# Tuning an antibody Fv against a phage regulatory protein

The target is a regulatory protein, or possibly one domain of it, from an unclassified Caudoviricetes phage: MPEKWTGRLIGRMHNERITYEQLANEMGVNKAYISMILNGKRKPPNIQKRMETALEAIIKREREKQSQKKGEIT

The starting binder is an antibody Fv with heavy and light variable domains: VH: EVQLLESGGGLVQPGGSLRLSCAASGFTIRYYQMSWVRQAPGKGLELVSDIYGFGPDSATYYSDSVKDRFTISRDDSKNTLYLQMNSLRAEDTAVYYCTVIDGGILTYWGQGTLVTVSS VL: DIQLTQSPSSLSASVGDRVTITCRASQSLSEYGGDNLHWYQQKPGKAPKLLIYRISNLQSGVPSRFSGSGSGTDFTLTISSLQPEDFATYYCQHYKFGVFTFGGGTKVEIK

Here is the predicted structure of the unmutated complex.
């Protein structure tokens, strides 16, 4: 059974259009490992904090890139 | 035109201290993992330290060779990474590179700053 | 931690030769992080630059004569037809959970 935090993280990834591949690359693992954690099949120590930090970093960098792009195109 | 500019290297006696700076331009360092990588003369590349995370929740790593002697930090408002080096030893002599990690890859490198520890 | 052993430590080859450089990991990289091995080129007096990422993907602007392959513990960088500008030292690098290491390097000399 997936934990509630994994559902929230998946929802945030969907809304921010962040792929499992992006998260896997950020953490230095493959997509299968990400999928196992998010589906509750693996529960490494401190994994929630690690994944949330990685996702936040990706989201904020993507938002910054989009903001700079809009400024350049206008 | 991403640039990383290291400074603060020089000649120092054993037991001395130096502070390295890495000023970033063309991007914002705040949301990246940043690192210091060094290369002793004629030798390979060695991770010295890295920093990841945001504000007070930043996580740091130090190689065993520098642990408890070096401190990595950054000032996001100045877009600058720092390395405080204390109790310097001859084996710390190297070119020190500032790098940005993106997806586990060292994407941008500075030109390096030379630290020489010699009596 | 994972150690990376590169071989050879140096080599000398002629323009046009096929060159192969090996990176061997102390543990298999196939489990959950099996594609997090990268290659860098460093020319004398310069900082390293990314050449190949995640085993086999060429960085933008890298000539197609460069290729990477491998799995498990054994990885290779190949230069299919060596050019004078390929005189450099090559490093492999591994990353997992915020920690990275470098191989010892392979110096390529052009004759």
């Amino acid at each position: 059974m997936p934990e509630k935090w994994t559902g929230r993280l998946i929802g945030r990834m969907h809304n921010e259009r962040i792929t499992y591949e992006q998260l896997a690359n950020e953490m230095g693992v493959n997509k299968a490992y990400i999928s196992m954690i998010l589906n509750g099949k693996r529960k490494p120590p401190n994994i929630q904090k690690r994944m949330e930090t990685a996702l936040e970093a990706i989201i904020k960098r993507e938002r910054e890139k989009q903001s700079q792009k809009k400024g350049e195109i206008t | 035109e991403v640039q990383l500019l290291e400074s603060g290297g020089g000649l120092v006696q054993p037991g001395g201290s130096l502070r390295l700076s890495c000023a970033a331009s063309g991007f914002t360092i705040r949301y990246y993992q940043m690192s210091w990588v060094r290369q002793a003369p004629g030798k390979g590349l060695e991770l010295v330290s890295d920093i990841y995370g945001f504000g007070p929740d930043s996580a740091t790593y130090y190689s065993d060779s520098v642990k408890d002697r070096f401190t990595i930090s950054r000032d996001d408002s100045k877009n600058t990474l720092y390395l405080q080096m204390n109790s310097l030893r001859a084996e710390d002599t190297a070119v020190y590179y500032c790098t940005v990690i993106d997806g586990g890859i060292l994407t941008y490198w500075g030109q390096g700053t030379l630290v020489t520890v010699s009596s | 931690d994972i150690q990376l052993t590169q071989s050879p430590s140096s080599l000398s080859a002629s323009v046009g030769d096929r060159v192969t450089i090996t990176c061997r990991a102390s543990q298999s990289l196939s489990e959950y992080g099996g594609d997090n091995l990268h290659w860098y080129q460093q020319k004398p007096g310069k900082a390293p630059k990314l050449l190949i990422y995640r085993i086999s993907n060429l960085q933008s602007g890298v000539p197609s004569r460069f290729s990477g392959s491998g799995s498990g513990t054994d990885f290779t960088l190949t230069i299919s037809s060596l050019q004078p500008e390929d005189f450099a030292t090559y490093y492999c690098q591994h990353y997992k959970f915020g920690v990275f290491t470098f191989g010892g390097g392979t110096k390529v000399e052009i004759k």

Numbering runs sequentially along each chain, with no antibody scheme. Binder residues are marked heavy or light, and unmarked residues belong to the target.

The site has two parts. The heavy chain lies against a helix running from T53 through E64, mostly using aromatic side chains, with a salt bridge from heavy D102 to R61. The light chain covers a helix end at N25 to M27 and the loop from G28 to N30, often hydrogen bonding to the backbone.

All structures and binding effects here come from computation, not experiment. Each variant is compared with its parent, the best design so far.

## Light R54G

Light R54G lowers predicted affinity. In the parent, this CDR-L2 arginine rests against N25. Glycine leaves no side chain to reach that residue, a plausible cost, though the variant cannot be placed reliably on the target. The arginine stays.

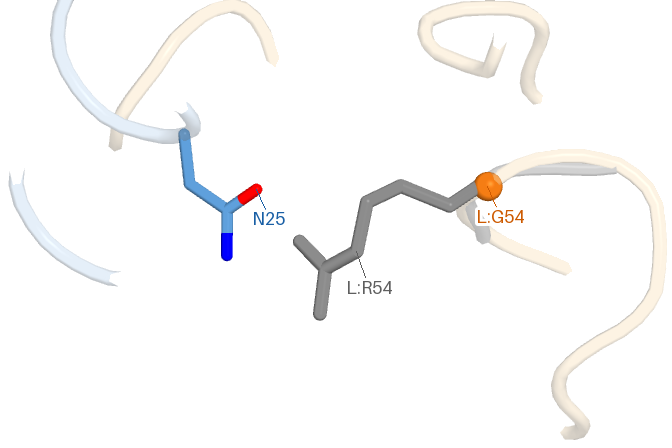
Light R54G laid onto the parent's pose near N25, with the old side chain gray, the new residue orange and the target blue. Only one of the repeated predictions is pictured each time, with dashes for its possible hydrogen bonds; the discussion ignores those that don't recur across predictions.

## Heavy Y52M + heavy F54L

With heavy Y52M + F54L, predicted affinity is lower. In the parent's CDR-H2, heavy Y52 hydrogen bonds to E26 and lies against T53 and A57, while heavy F54 covers E56 and A57. The replacements are hydrophobic but give up both rings and the tyrosine hydroxyl. No dependable bound structure shows which loss matters, and the pair is dropped.

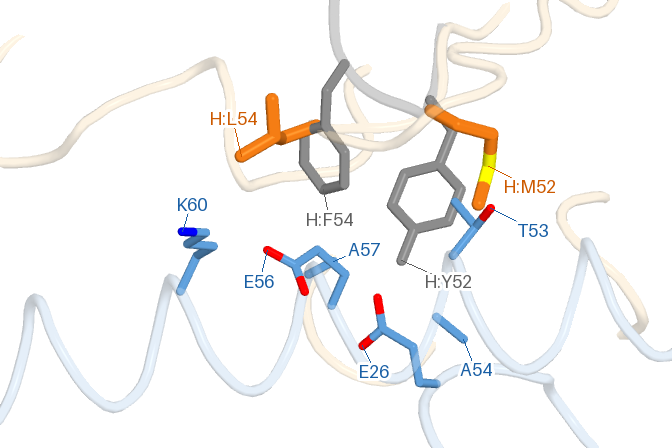
Heavy Y52M + F54L with target E26, T53, A54, E56, A57 and K60.

## Heavy Y31R

Heavy Y31R gives much lower predicted affinity. The CDR-H1 tyrosine lies along K60 and R61 and makes a backbone hydrogen bond with R61. A neutral ring can use the hydrocarbon stems of these basic residues, whereas arginine would bring another positive charge. Repulsion is a reasonable guess, although the new geometry is uncertain. The parent is unchanged.

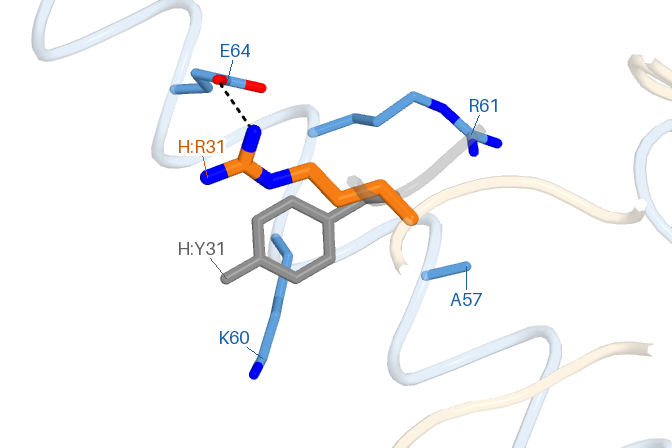
Heavy Y31R beside target A57, K60, R61 and E64.

## Heavy Y31R + light Y95T

Combining heavy Y31R + light Y95T also leaves predicted affinity far below the parent's. Light Y95, in CDR-L3, hydrogen bonds to the E26 backbone and contacts G28, and threonine is probably too short to do the same. But there is no trustworthy model of this complex, and heavy Y31R is very costly alone, so the light mutation's share is unknown. Neither is kept.

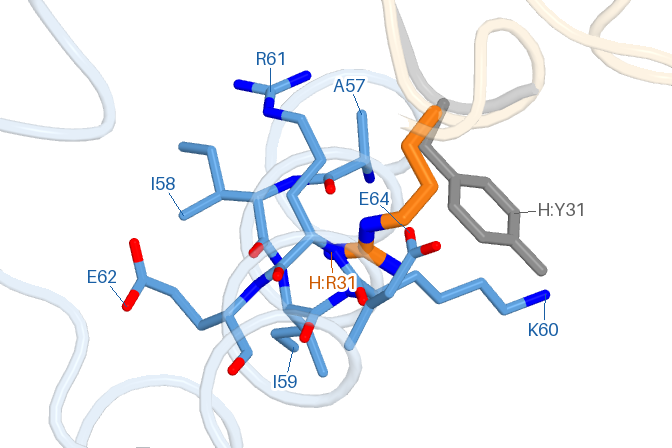
Heavy Y31R laid onto the parent's pose, with target residues including K60, R61 and E64.

## Heavy F54T

Predicted affinity falls sharply with heavy F54T. The phenylalanine covers E56 and A57, where alanine's small side chain lets a ring come close to the helix. Threonine is short and polar and would likely leave this patch uncovered, though its placement is unresolved. The mutation is discarded.

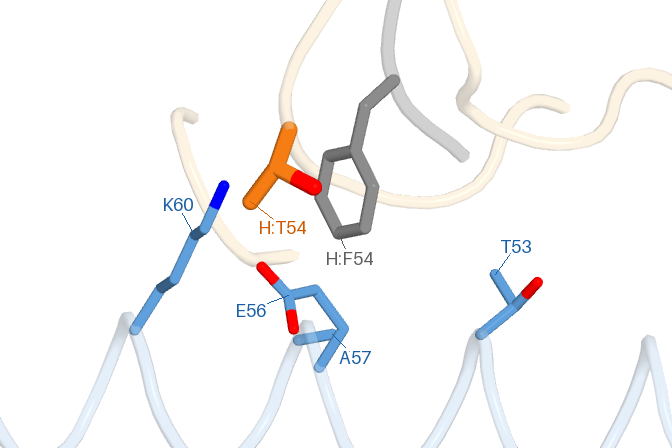
Heavy F54T facing target T53, E56, A57 and K60.

## Heavy F54L

On its own, heavy F54L lowers predicted affinity, though less severely than threonine does. Again no clear binding mode emerges. The order of phenylalanine, leucine, then threonine suggests that hydrophobic bulk helps over E56 and A57 and that a broad ring helps most. This mutation could also explain the earlier loss with heavy Y52M + F54L. Phenylalanine remains.

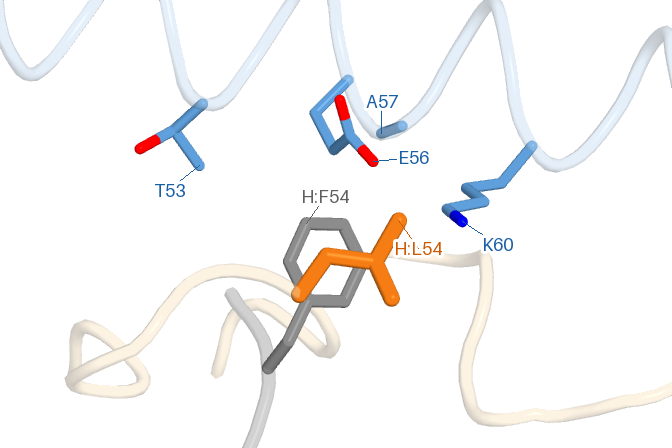
Heavy F54L facing target T53, E56, A57 and K60.

## Light F97L

Light F97L raises predicted affinity. The CDR-L3 phenylalanine shares a backbone-to-backbone hydrogen bond with M27 and contacts V29 and Y33. Leucine keeps the bond and the V29 contact but lets go of Y33. Elsewhere, heavy D57 gains a backbone hydrogen bond with K49, and light Y32 loses contact with M36.

The smaller side chain may let the Fv settle more comfortably, but the contacts offer no clear explanation. This variant becomes the parent.

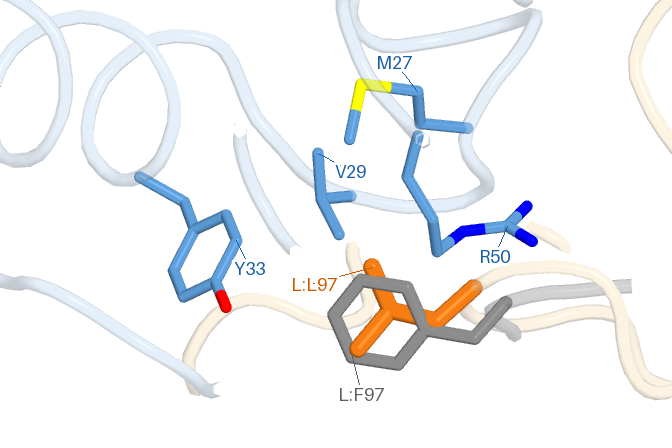
Light F97L among target M27, V29, Y33 and R50.

## Light R54T

Predicted affinity is much lower with light R54T. In this parent the arginine only grazes N25, and the variant's bound arrangement is uncertain. So faint a contact does not explain the loss. Since glycine also fares poorly, arginine's charge or its support of nearby loops may matter, and it is retained.

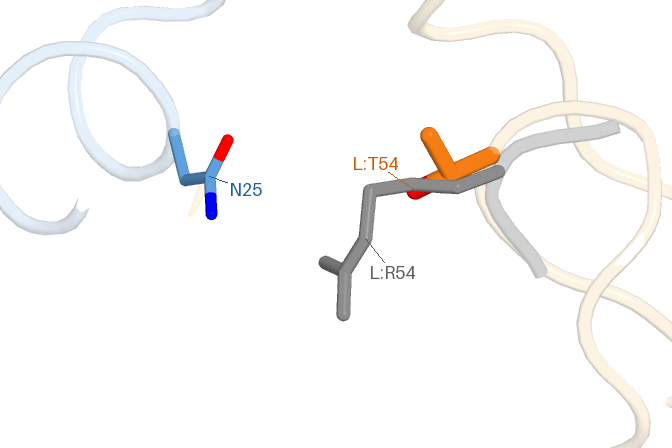
Light R54T laid onto the parent's pose near target N25.

## Heavy G53T

Heavy G53T comes out lower in predicted affinity. The CDR-H2 glycine just brushes T53, while threonine sits against A57. That added contact is evidently not enough: a side chain that branches next to the backbone may strain the loop while covering too little surface to compensate. The parent stands.

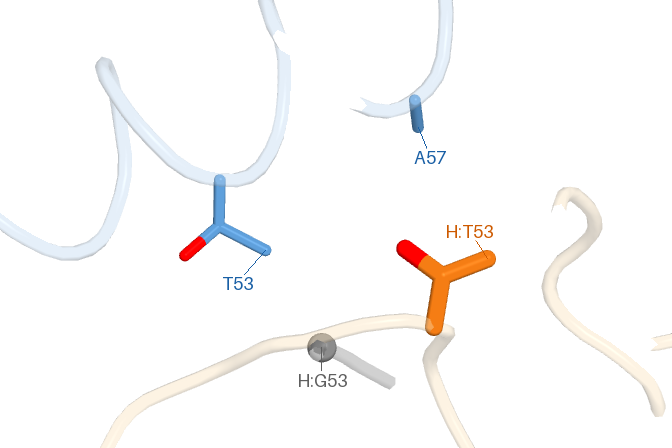
Heavy G53T next to target T53 and A57.

## Light G33D + light N36Y

Together, light G33D + N36Y in CDR-L1 lower predicted affinity. The glycine skims G28 and V29, and the aspartate only skims N30. The asparagine contacts G28, whereas tyrosine spreads over N25, G28 and V29, hydrogen bonding to N25 and the V29 backbone. Meanwhile, heavy D57 loses its bond with K49.

The richer local contacts do not account for the result. Lost glycine flexibility or crowding by the ring could be responsible, and neither mutation goes forward.

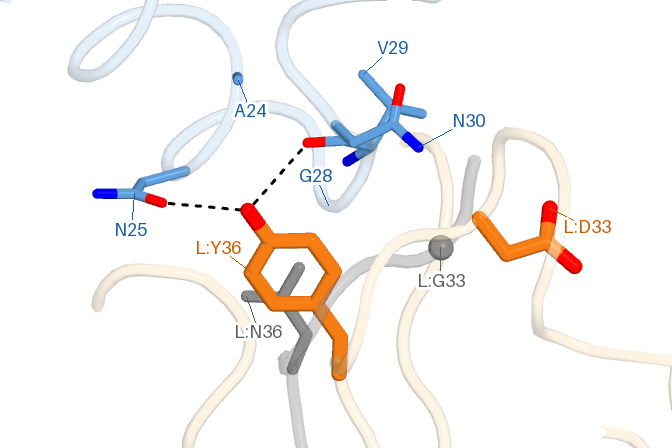
Light G33D + N36Y with target A24, N25, G28, V29 and N30.

## Light Y32K + light Y95A

Predicted affinity drops with light Y32K + Y95A. In CDR-L1, light Y32 pairs its backbone with that of N30 and leans on target Y33, while lysine makes only glancing contact with G28 to N30. Light Y95 bonds to the E26 backbone and covers M27 and G28, while alanine hardly reaches G28.

The heavy Y31 contact with E64 and the heavy D57 bond with K49 also disappear. Either mutation could loosen the hold on the target loop, and both tyrosines stay.

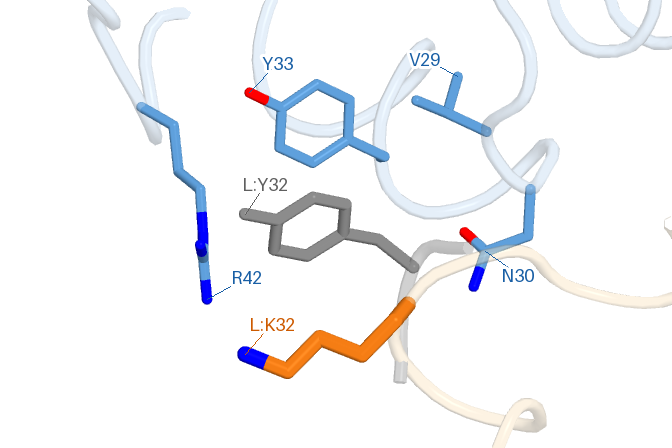
Light Y32K with target V29, N30, Y33 and R42.

## Heavy T28S + heavy G104N

Heavy T28S + G104N has far lower predicted affinity. Heavy T28, in CDR-H1, makes both backbone and side-chain hydrogen bonds with E64. Heavy G104, in CDR-H3, sits at the fringe of N25, where asparagine might be cramped. The variant has no convincing docked structure, and this pair alone cannot separate the two effects. It is set aside.

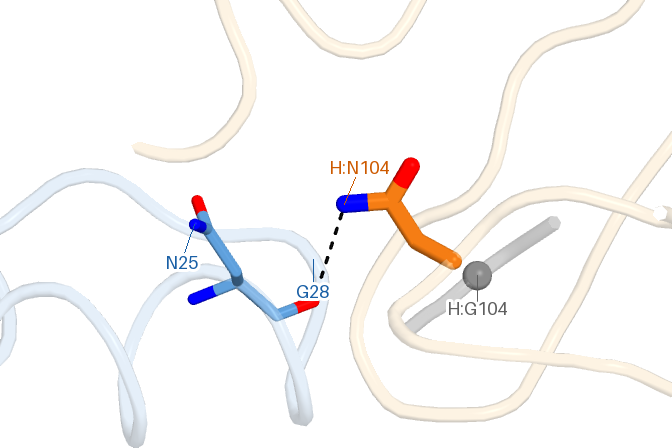
Heavy G104N near target N25 and G28.

## Heavy F27W + light Y32T

For heavy F27W + light Y32T, predicted affinity is lower. The CDR-H1 phenylalanine has marginal contact with E64, and tryptophan makes no lasting target contact. On the light chain, threonine preserves both the N30 backbone bond and the contact with Y33.

The losses appear in the heavy chain: heavy T28 loses a hydrogen bond to E64, heavy Y31 its contact with E64, and heavy Y52 its bond to E26. Tryptophan may be displacing neighboring residues, though it is not tested alone. The parent is kept.

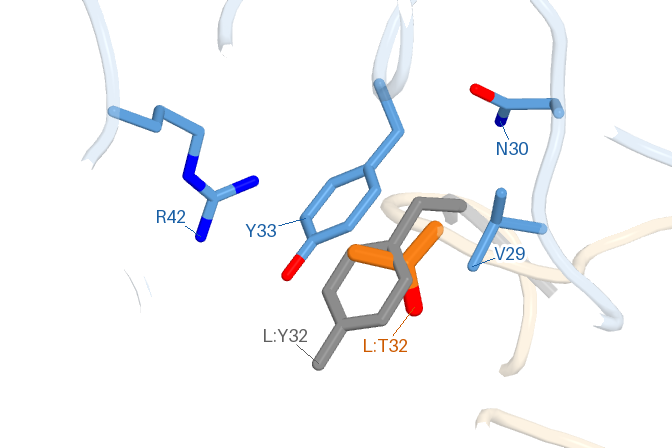
Light Y32T with target V29, N30, Y33 and R42.

## Heavy T28S

Heavy T28S alone makes predicted affinity much lower, enough to explain the earlier loss with heavy T28S + G104N. Serine retains a hydroxyl that could bond to E64 and lacks only a methyl group. That methyl may orient the hydroxyl or steady the loop, but the modelled complex is too uncertain to tell. Threonine stays.

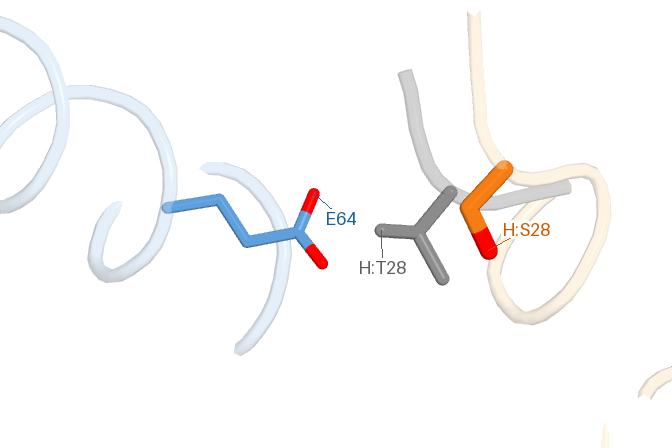
Heavy T28S beside target E64.

## Heavy I29L + light K96H

Predicted affinity is higher with heavy I29L + light K96H. Neither isoleucine nor leucine at this CDR-H1 position contacts the target consistently. In CDR-L3, lysine only brushes M27 and G28, while histidine hydrogen bonds to the G28 backbone, which glycine's lack of a side chain leaves accessible. The heavy D57 bond with K49 is lost.

The histidine bond is the visible candidate for the gain, though leucine could help indirectly. Both mutations enter the new parent.

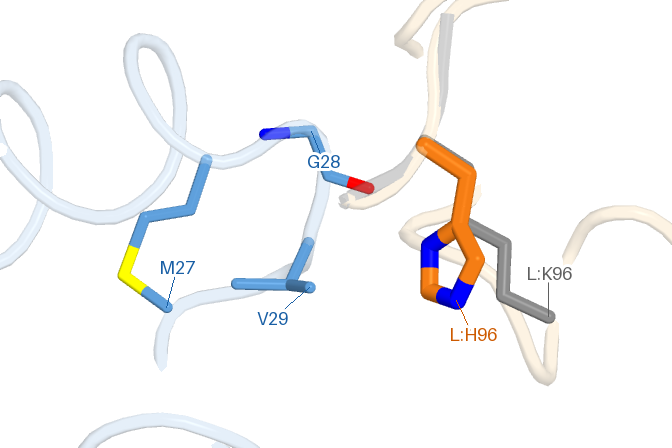
Light K96H with target M27, G28 and V29.

## Heavy G53Y

Heavy G53Y lifts predicted affinity above the parent's. Where glycine scarcely meets T53, tyrosine lies against E26, T53, A54 and A57 and hydrogen bonds to E26. It takes over from heavy Y52, which loses its E26 bond and its contacts with T53 and A57. Heavy G26 also gains a backbone hydrogen bond with Q68.

Unlike threonine, tyrosine is long enough to bridge both parts of the site, which may explain their opposite results. The mutation is kept.

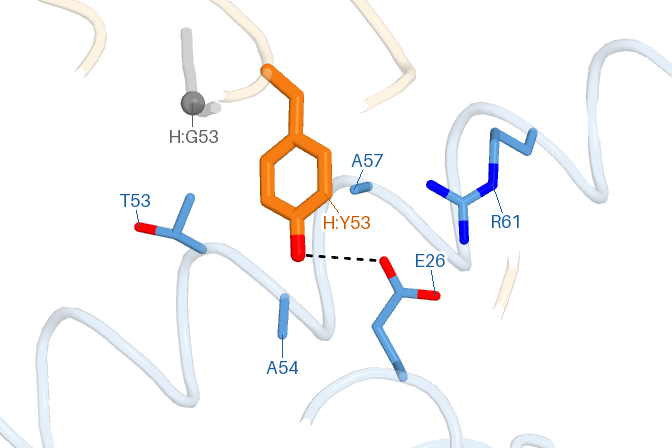
Heavy G53Y among target E26, T53, A54, A57 and R61.

## Heavy I29L + heavy G53Y + light K96H + light F97L

The best design carries these four mutations and has much higher predicted affinity than the start, with a confidently modelled interface: VH: EVQLLESGGGLVQPGGSLRLSCAASGFTLRYYQMSWVRQAPGKGLELVSDIYYFGPDSATYYSDSVKDRFTISRDDSKNTLYLQMNSLRAEDTAVYYCTVIDGGILTYWGQGTLVTVSS VL: DIQLTQSPSSLSASVGDRVTITCRASQSLSEYGGDNLHWYQQKPGKAPKLLIYRISNLQSGVPSRFSGSGSGTDFTLTISSLQPEDFATYYCQHYHLGVFTFGGGTKVEIK

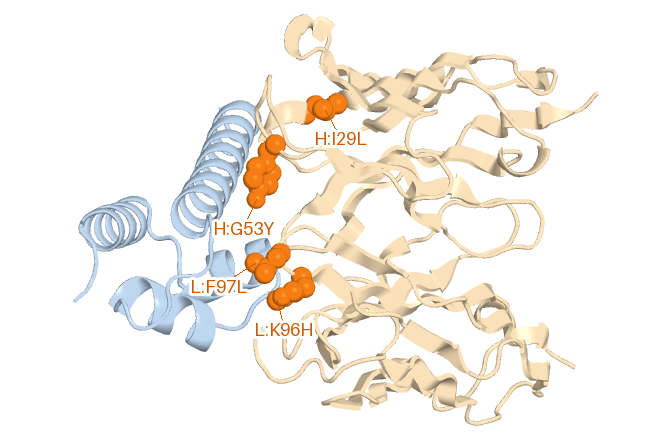
The final complex, with the target pale blue, the binder pale orange and the mutated side chains as orange spheres.

## What this target wants from a binder

Along the helix from T53 to E64, the predictions favor aromatic side chains: tyrosine at heavy 53 reaching across to E26, phenylalanine at heavy 54 over E56 and A57, and tyrosine at heavy 31 against K60 and R61. They also favor threonine at heavy 28 for bonding to E64. Heavy D102 forms salt bridges with R61 and K65 in the final model, though no variant tests it.

Around M27 to N30, the favored design relies on backbone hydrogen bonds and modest bulk, with leucine at light 97 and, less certainly, histidine at light 96. It retains the tyrosines at light 32 and 95 and the arginine at light 54.

The predictions argue against a positive charge facing K60 and R61, smaller side chains at heavy 54 or light 54, threonine at heavy 53, and even the conservative switch to serine at heavy 28. Extra contacts alone do not guarantee higher predicted affinity.